Client: How does a nanobody grip a site where a strand's exposed backbone lies beside a helix mixing greasy and acidic side chains? My target is a DUF1652 domain-containing protein from Stutzerimonas.

Target: MPITFKMASAIVETAFTPLSCRCSHDLSSARIRIYDAATGEPRLLVAGIQMSGFGTAKAVSKLIGELRHELTVVSLYTSLHQPSRLNSD

Starting nanobody: QVQLAESGGGLVQAGGSLRLSCAASGRTDSISFMGWFRQAPGKERDFVAGISLRKGWLYYADSVKGRFTITRDNYKNTLYLQMDSLKPEDTAVYYCKGVVRNPETGGESDVWGQGTLVTVSS

Backbone model:
């Protein structure tokens, strides 16, 4: 059940309300930006997403789940807080 | 055990380019994320760019999008940050961070390099 990138993007872009979401792509990969619409504050900006993740409704559902997980853990990747303070004996 | 070593910092004029390297050693197969942060004088350490090693997804701060590029050499376990169109506002100490998974507990912890200074003059 293939779908277009435009259709897939529309589904993804509505999946994060009240946050705003924009999908785009270049020749080889996709980029997704999730942000707070009221302040413009970025919450997640990822690139290098395989285009196959936008090809079917099943792939889009999996991608949304992965993005929601990344939203919950993005602070671990981008955090100023160092867990080593809590682990430093 | 994972250690990170940064290199490539220096003095450059505005509009110029630099390439930073972060070499990982030790149990590098346990690294789930590698990234760059920077700290300007009097400011907090801010995220710049990074890569999820599980998914291959690239993460960029809005302030550097289009000017900085992350690449990786899997053979050398080295993360590169290509910095183009440098501005005086990019002046900072740049730190490499790795997020390391402990296979026995499943817990994750941060490992940091010592930092490399980038100075961009006008």
């Amino acid at each position: 059940m293939p779908i277009t990138f435009k259709m897939a993007s529309a589904i993804v872009e509505t999946a994060f309300t009240p946050l705003s979401c924009r999908c785009s792509h270049d020749l080889s990969s996709a980029r997704i930006r999730i942000y707070d619409a009221a302040t413009g504050e970025p919450r997640l900006l990822v690139a290098g997403i395989q285009m196959s993740g936008f090809g079917t409704a099943k792939a889009v559902s999996k991608l949304i789940g992965e993005l929601r997980h990344e939203l919950t853990v993005v602070s671990l990747y981008t955090s100023l807080h160092q867990p080593s303070r809590l682990n430093s004996d | 055990q994972v250690q990170l070593a940064e290199s490539g910092g220096g003095l450059v004029q505005a509009g110029g380019s630099l390439r930073l390297s972060c070499a990982a050693s030790g149990r590098t197969d346990s690294i789930s994320f590698m990234g760059w942060f920077r700290q300007a004088p009097g400011k907090e350490r801010d995220f710049v760019a990074g890569i999820s090693l599980r998914k291959g997804w690239l993460y960029y701060a809005d302030s550097v999008k289009g000017r900085f590029t992350i690449t990786r050499d899997n053979y050398k376990n080295t993360l590169y940050l290509q910095m183009d169109s440098l501005k005086p506002e990019d002046t900072a100490v740049y730190y490499c961070k790795g997020v390391v998974r402990n296979p026995e507990t499943g817990g994750e912890s941060d490992v940091w390099g010592q930092g490399t200074l980038v100075t961009v003059s006008s």

Consultant: It must cover nonpolar surface while finding partners for any polar groups it buries. Every structure and binding effect discussed here is computed, not measured. Numbering runs sequentially along each chain, without an antibody scheme. The baseline means the best design so far, initially your nanobody, which has no reliable placement on the target.

Client: With G to K at position 56, in CDR2, is binding tightened or loosened?

Consultant: Seemingly neither, by prediction. The variant still cannot be placed reliably, so glycine stays.

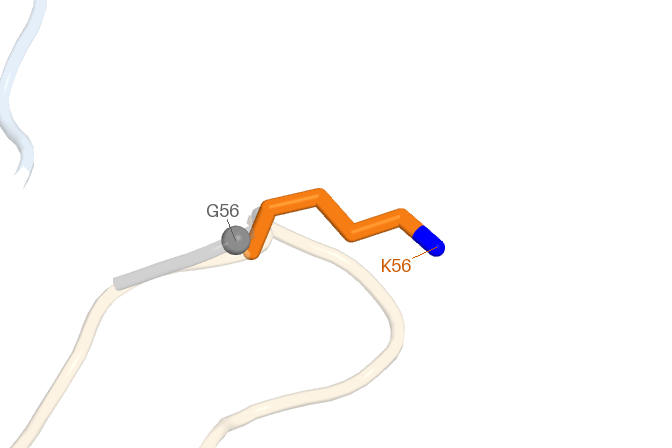
G to K at position 56, old side chain gray and new orange; target residues, otherwise blue, are too distant to appear. Throughout, dashed lines are the polar contacts of just the one model drawn; the description keeps to bonds found in a majority of the models.

Client: Is binding gained or reduced with W to M at position 57, also in CDR2?

Consultant: Reduced, in the model. Neither design docks convincingly, so contacts cannot explain it. Tryptophan stays.

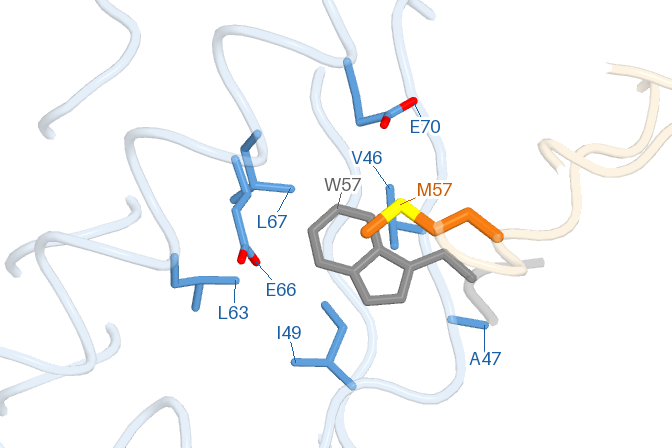
W to M at position 57, with target residues including V46, I49, L67 and E70.

Client: How does L to M at neighbouring position 58 compare with the baseline?

Consultant: It is predicted to outperform it, and is carried forward. A definite pose emerges, with binder M58 resting against target A47 and their backbones hydrogen-bonded. Leucine has the same backbone, so perhaps the flexible, unbranched methionine simply fits better beside the strand.

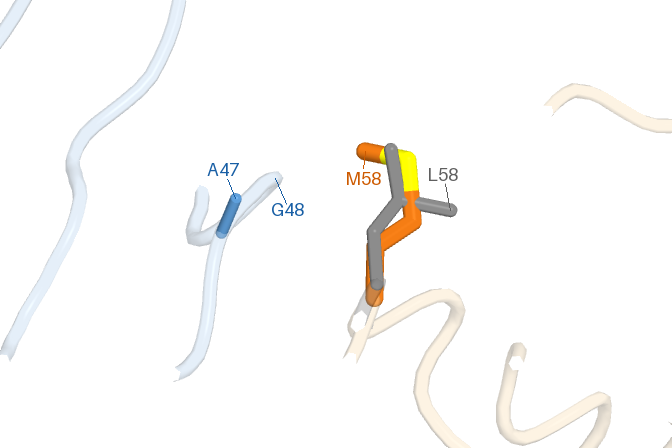
L to M at position 58, with target A47 and G48.

Client: Does T to G at position 105, in CDR3, tighten or loosen binding?

Consultant: Neither, the prediction suggests. Neither residue engages the target consistently, and threonine stays.

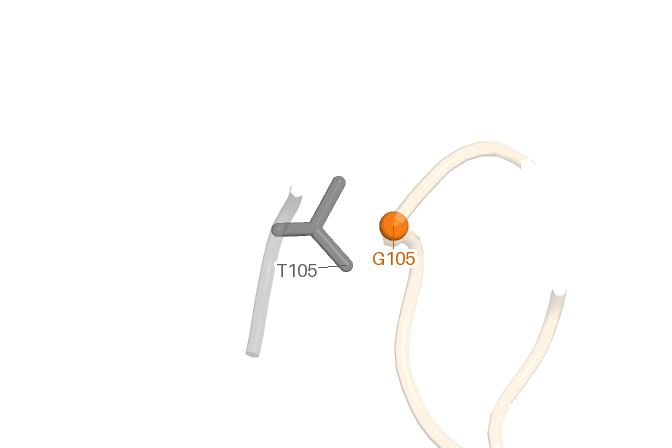
T to G at position 105, with no target residue near enough to draw.

Client: Is binding gained or reduced with F to W at position 33, in CDR1?

Consultant: Gained, as computed, making this the baseline. Both rings lie against target Y77, but binder Y59 now also presses on target E70, and binder E108 hydrogen-bonds to Y77. The larger ring may help seat the surrounding interface.

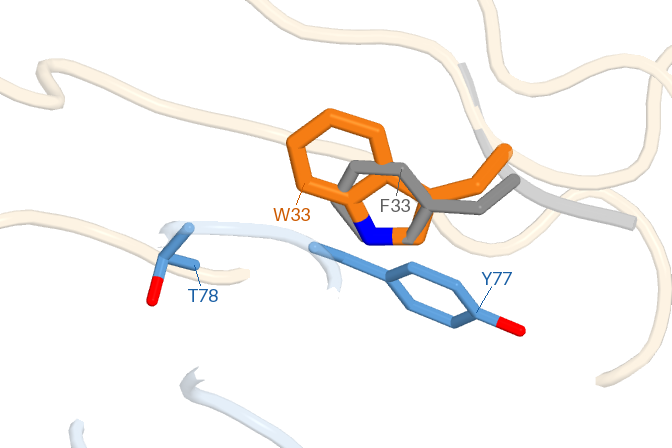
F to W at position 33, with target Y77 and T78.

Client: Evaluate S to F at position 32, in the same loop.

Consultant: It is expected to match the baseline. Phenylalanine reaches target Y77, where serine has no lasting contact, yet brings no evident benefit. Serine stays.

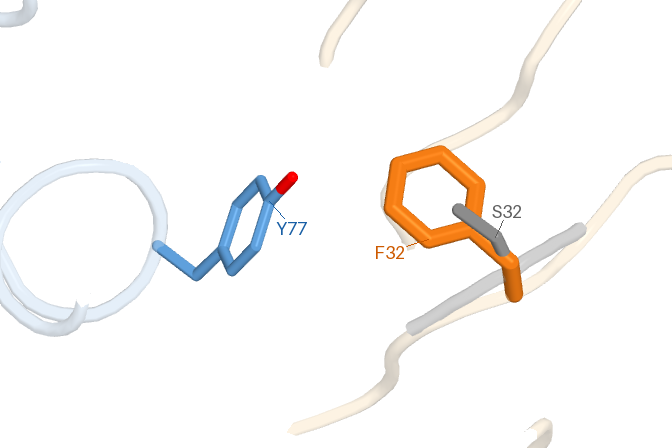
S to F at position 32, with target Y77.

Client: With Y to D at position 59, in CDR2, is binding tightened or loosened?

Consultant: Greatly loosened, by prediction. Tyrosine lies against target L44, V46, E70 and V74, and hydrogen-bonds to E70. Aspartate leaves no dependable pose, plausibly because it removes the ring and brings negative charge near E70.

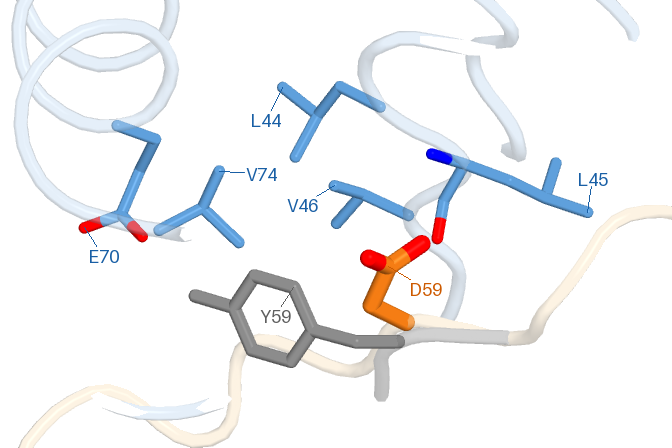
Y to D at position 59, overlaid on the baseline pose, with target L44, V46, E70 and V74.

Client: Is binding gained or reduced with G to L at position 56?

Consultant: Reduced, in the model. Glycine only grazes target A47 and G48, and leucine makes no lasting contact. That small difference does not really explain the loss.

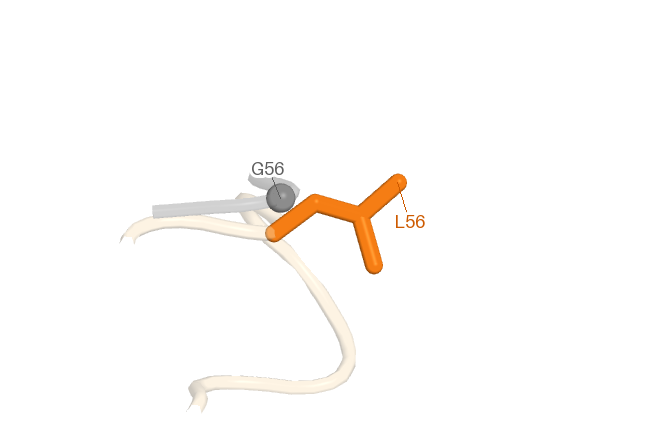
G to L at position 56, with no target residue within drawing range.

Client: How does Y to H at position 59 compare?

Consultant: It is predicted to underperform the baseline. Of tyrosine's target partners, histidine keeps only V74. The nanobody shifts, its W57 meeting target E66 while its Y60 loses a backbone hydrogen bond to target L45. The smaller ring seems less able to span strand and helix.

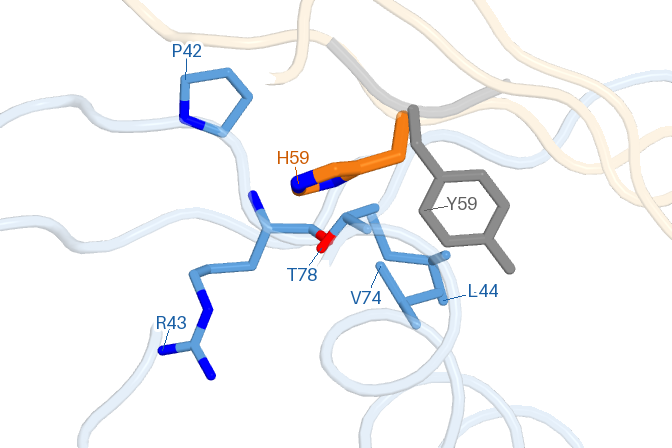
Y to H at position 59, the old binder overlaid on the new pose, with target L44, V74 and T78.

Client: Does W to Q at position 33 tighten or loosen binding?

Consultant: Predicted binding loosens sharply. Tryptophan leans on target Y77, whereas the glutamine variant has no trustworthy placement. A flexible amide probably cannot replace that broad ring.

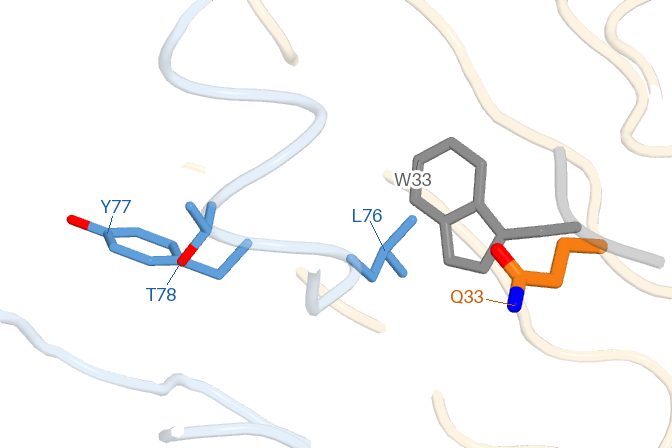
W to Q at position 33, with target L76, Y77 and T78.

Client: Is binding gained or reduced with E to Y at position 108, in CDR3?

Consultant: Reduced, as computed. Glutamate touches and hydrogen-bonds to target Y77. Tyrosine meets target L76 instead, and binder Y59 stops pressing on target E70. The new contact apparently fails to repay those losses.

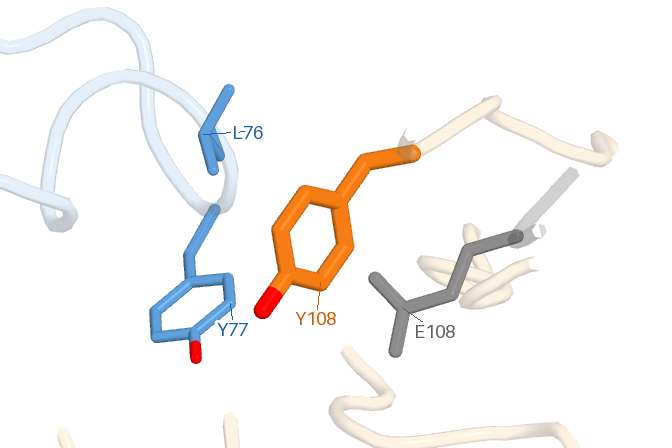
E to Y at position 108, with target L76 and Y77.

Client: Evaluate M to H at position 58.

Consultant: It is expected to fall far below the baseline. Methionine's contact and backbone bond with target A47 give way to an uncertain pose. A rigid, polar ring may sit poorly against this strand.

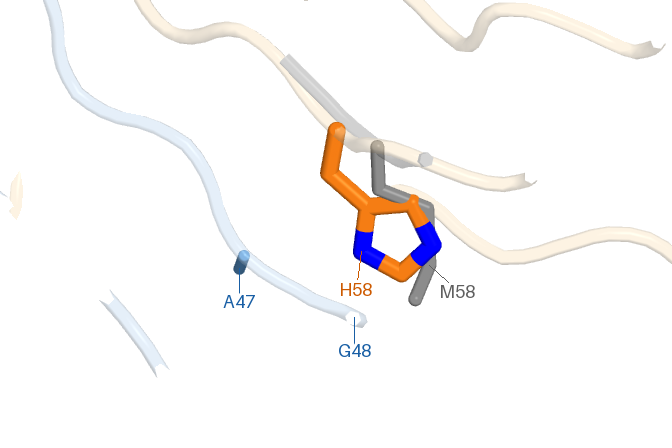
M to H at position 58, with target A47 and G48.

Client: With K to F at position 97, in CDR3, is binding tightened or loosened?

Consultant: Seemingly neither, in the model. Lysine's hydrogen bond to the backbone of target Y77 becomes a ring contact with that residue. The nanobody moves, its W33, F37 and F47 gaining target V74, Y77 and L44 respectively, while its E108 loses the bond to Y77. These changes may cancel, and lysine stays.

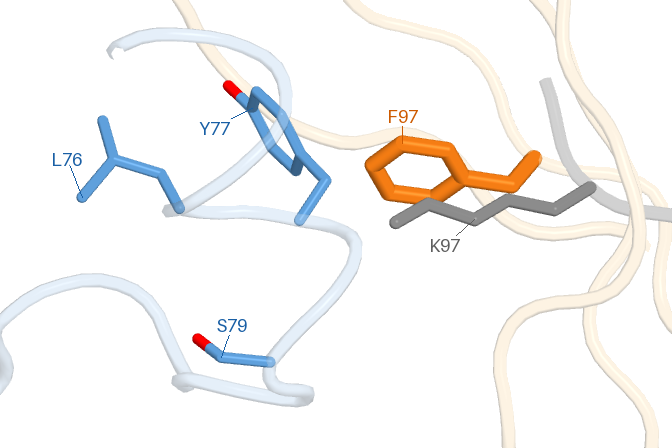
K to F at position 97, with target L76, Y77 and S79.

Client: Is binding gained or reduced with Y to N at position 59?

Consultant: Much reduced, by prediction. Tyrosine's hold on strand and helix disappears, along with any reliable pose. Asparagine is neutral, so charge alone probably does not explain the aspartate result.

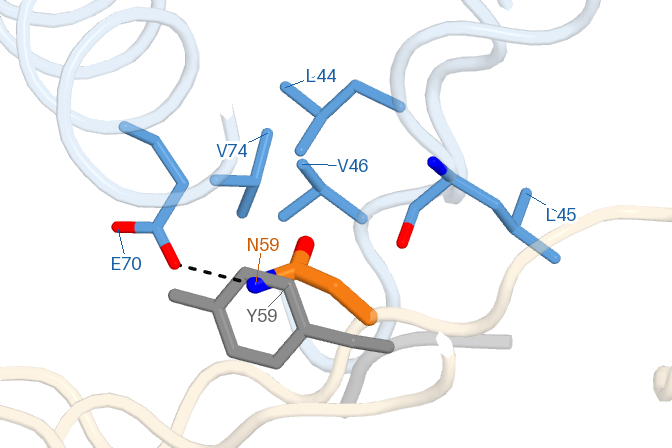
Y to N at position 59, with target L44, V46, E70 and V74.

Client: How does Y to R at position 59 compare?

Consultant: It is predicted to underperform badly, with no settled placement. Arginine could in principle pair with target E70, but apparently cannot replace a ring against target L44, V46 and V74.

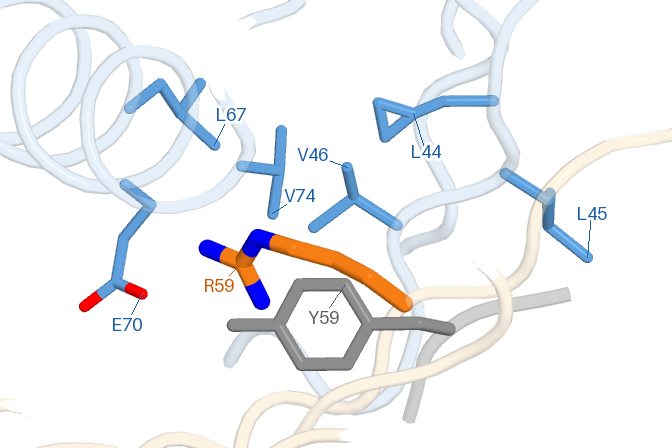
Y to R at position 59, with target L44, V46, L67, E70 and V74.

Client: Does Y to W at position 59 tighten or loosen binding?

Consultant: Modelled binding loosens, so tyrosine stays. On the target, tryptophan keeps L44, V74 and E70, hydrogen bond included, and adds Y77 and T78, but loses V46. Binder W57 also meets target E66. Histidine loses V46 too, suggesting that fit there matters more than extra contacts.

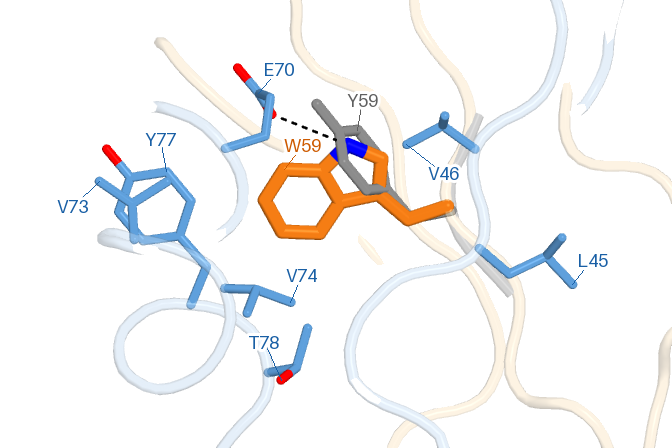
Y to W at position 59, with target V46, E70, V74, Y77 and T78.

Client: Is binding gained or reduced with W to R at position 57?

Consultant: Gained, by a large predicted margin, and this becomes the baseline. Tryptophan touches target V46, I49, L63, L67 and E70. Arginine retains V46, I49 and L67 while forming salt bridges with target E66 and E70. Its hydrocarbon stem probably suits the greasy patch and its charged tip the acids, a pairing methionine cannot offer.

The pose also shifts. Binder W33 trades target Y77 for V73 and V74, binder F47 trades target T78 for L44, and binder F37 leaves T78.

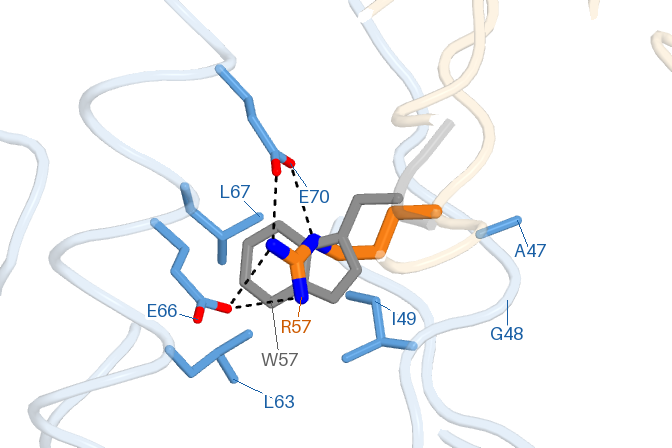
W to R at position 57, with target I49, L63, E66, L67 and E70.

Client: Which design is best overall?

Consultant: The one carrying three substitutions: F to W at position 33, W to R at position 57 and L to M at position 58. It is predicted to bind far better than the start, with a confidently modelled interface.

Final nanobody: QVQLAESGGGLVQAGGSLRLSCAASGRTDSISWMGWFRQAPGKERDFVAGISLRKGRMYYADSVKGRFTITRDNYKNTLYLQMDSLKPEDTAVYYCKGVVRNPETGGESDVWGQGTLVTVSS

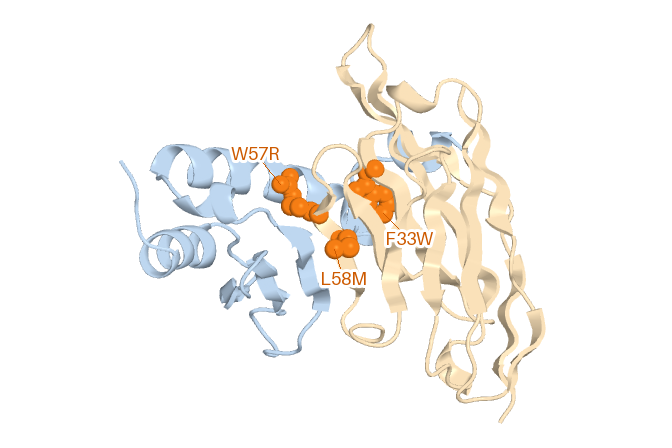
The final complex, target pale blue and binder pale orange, with side chains differing from the start as orange spheres.

Client: What does this target want from a binder?

Consultant: The predictions favor an interface centred on CDR2. Position 57 suits arginine, covering nonpolar surface while pairing with target E66 and E70. Position 58 suits flexible methionine, with the backbones of binder M58 and Y60 bonded to target A47 and L45. Position 59 prefers tyrosine over every replacement tried, its ring spanning target V46 and V74 while it hydrogen-bonds to E70. Outside CDR2, position 33 favors a large aromatic against the helix, and position 108 favors glutamate, finally bonded to target H69, over tyrosine.

They argue against losing the ring at binder positions 33 or 59, and against leucine at 56, methionine at 57 or histidine at 58. Avoid adding bulk merely to add contacts: phenylalanine at 32 or 97 reaches the target without improving predicted binding.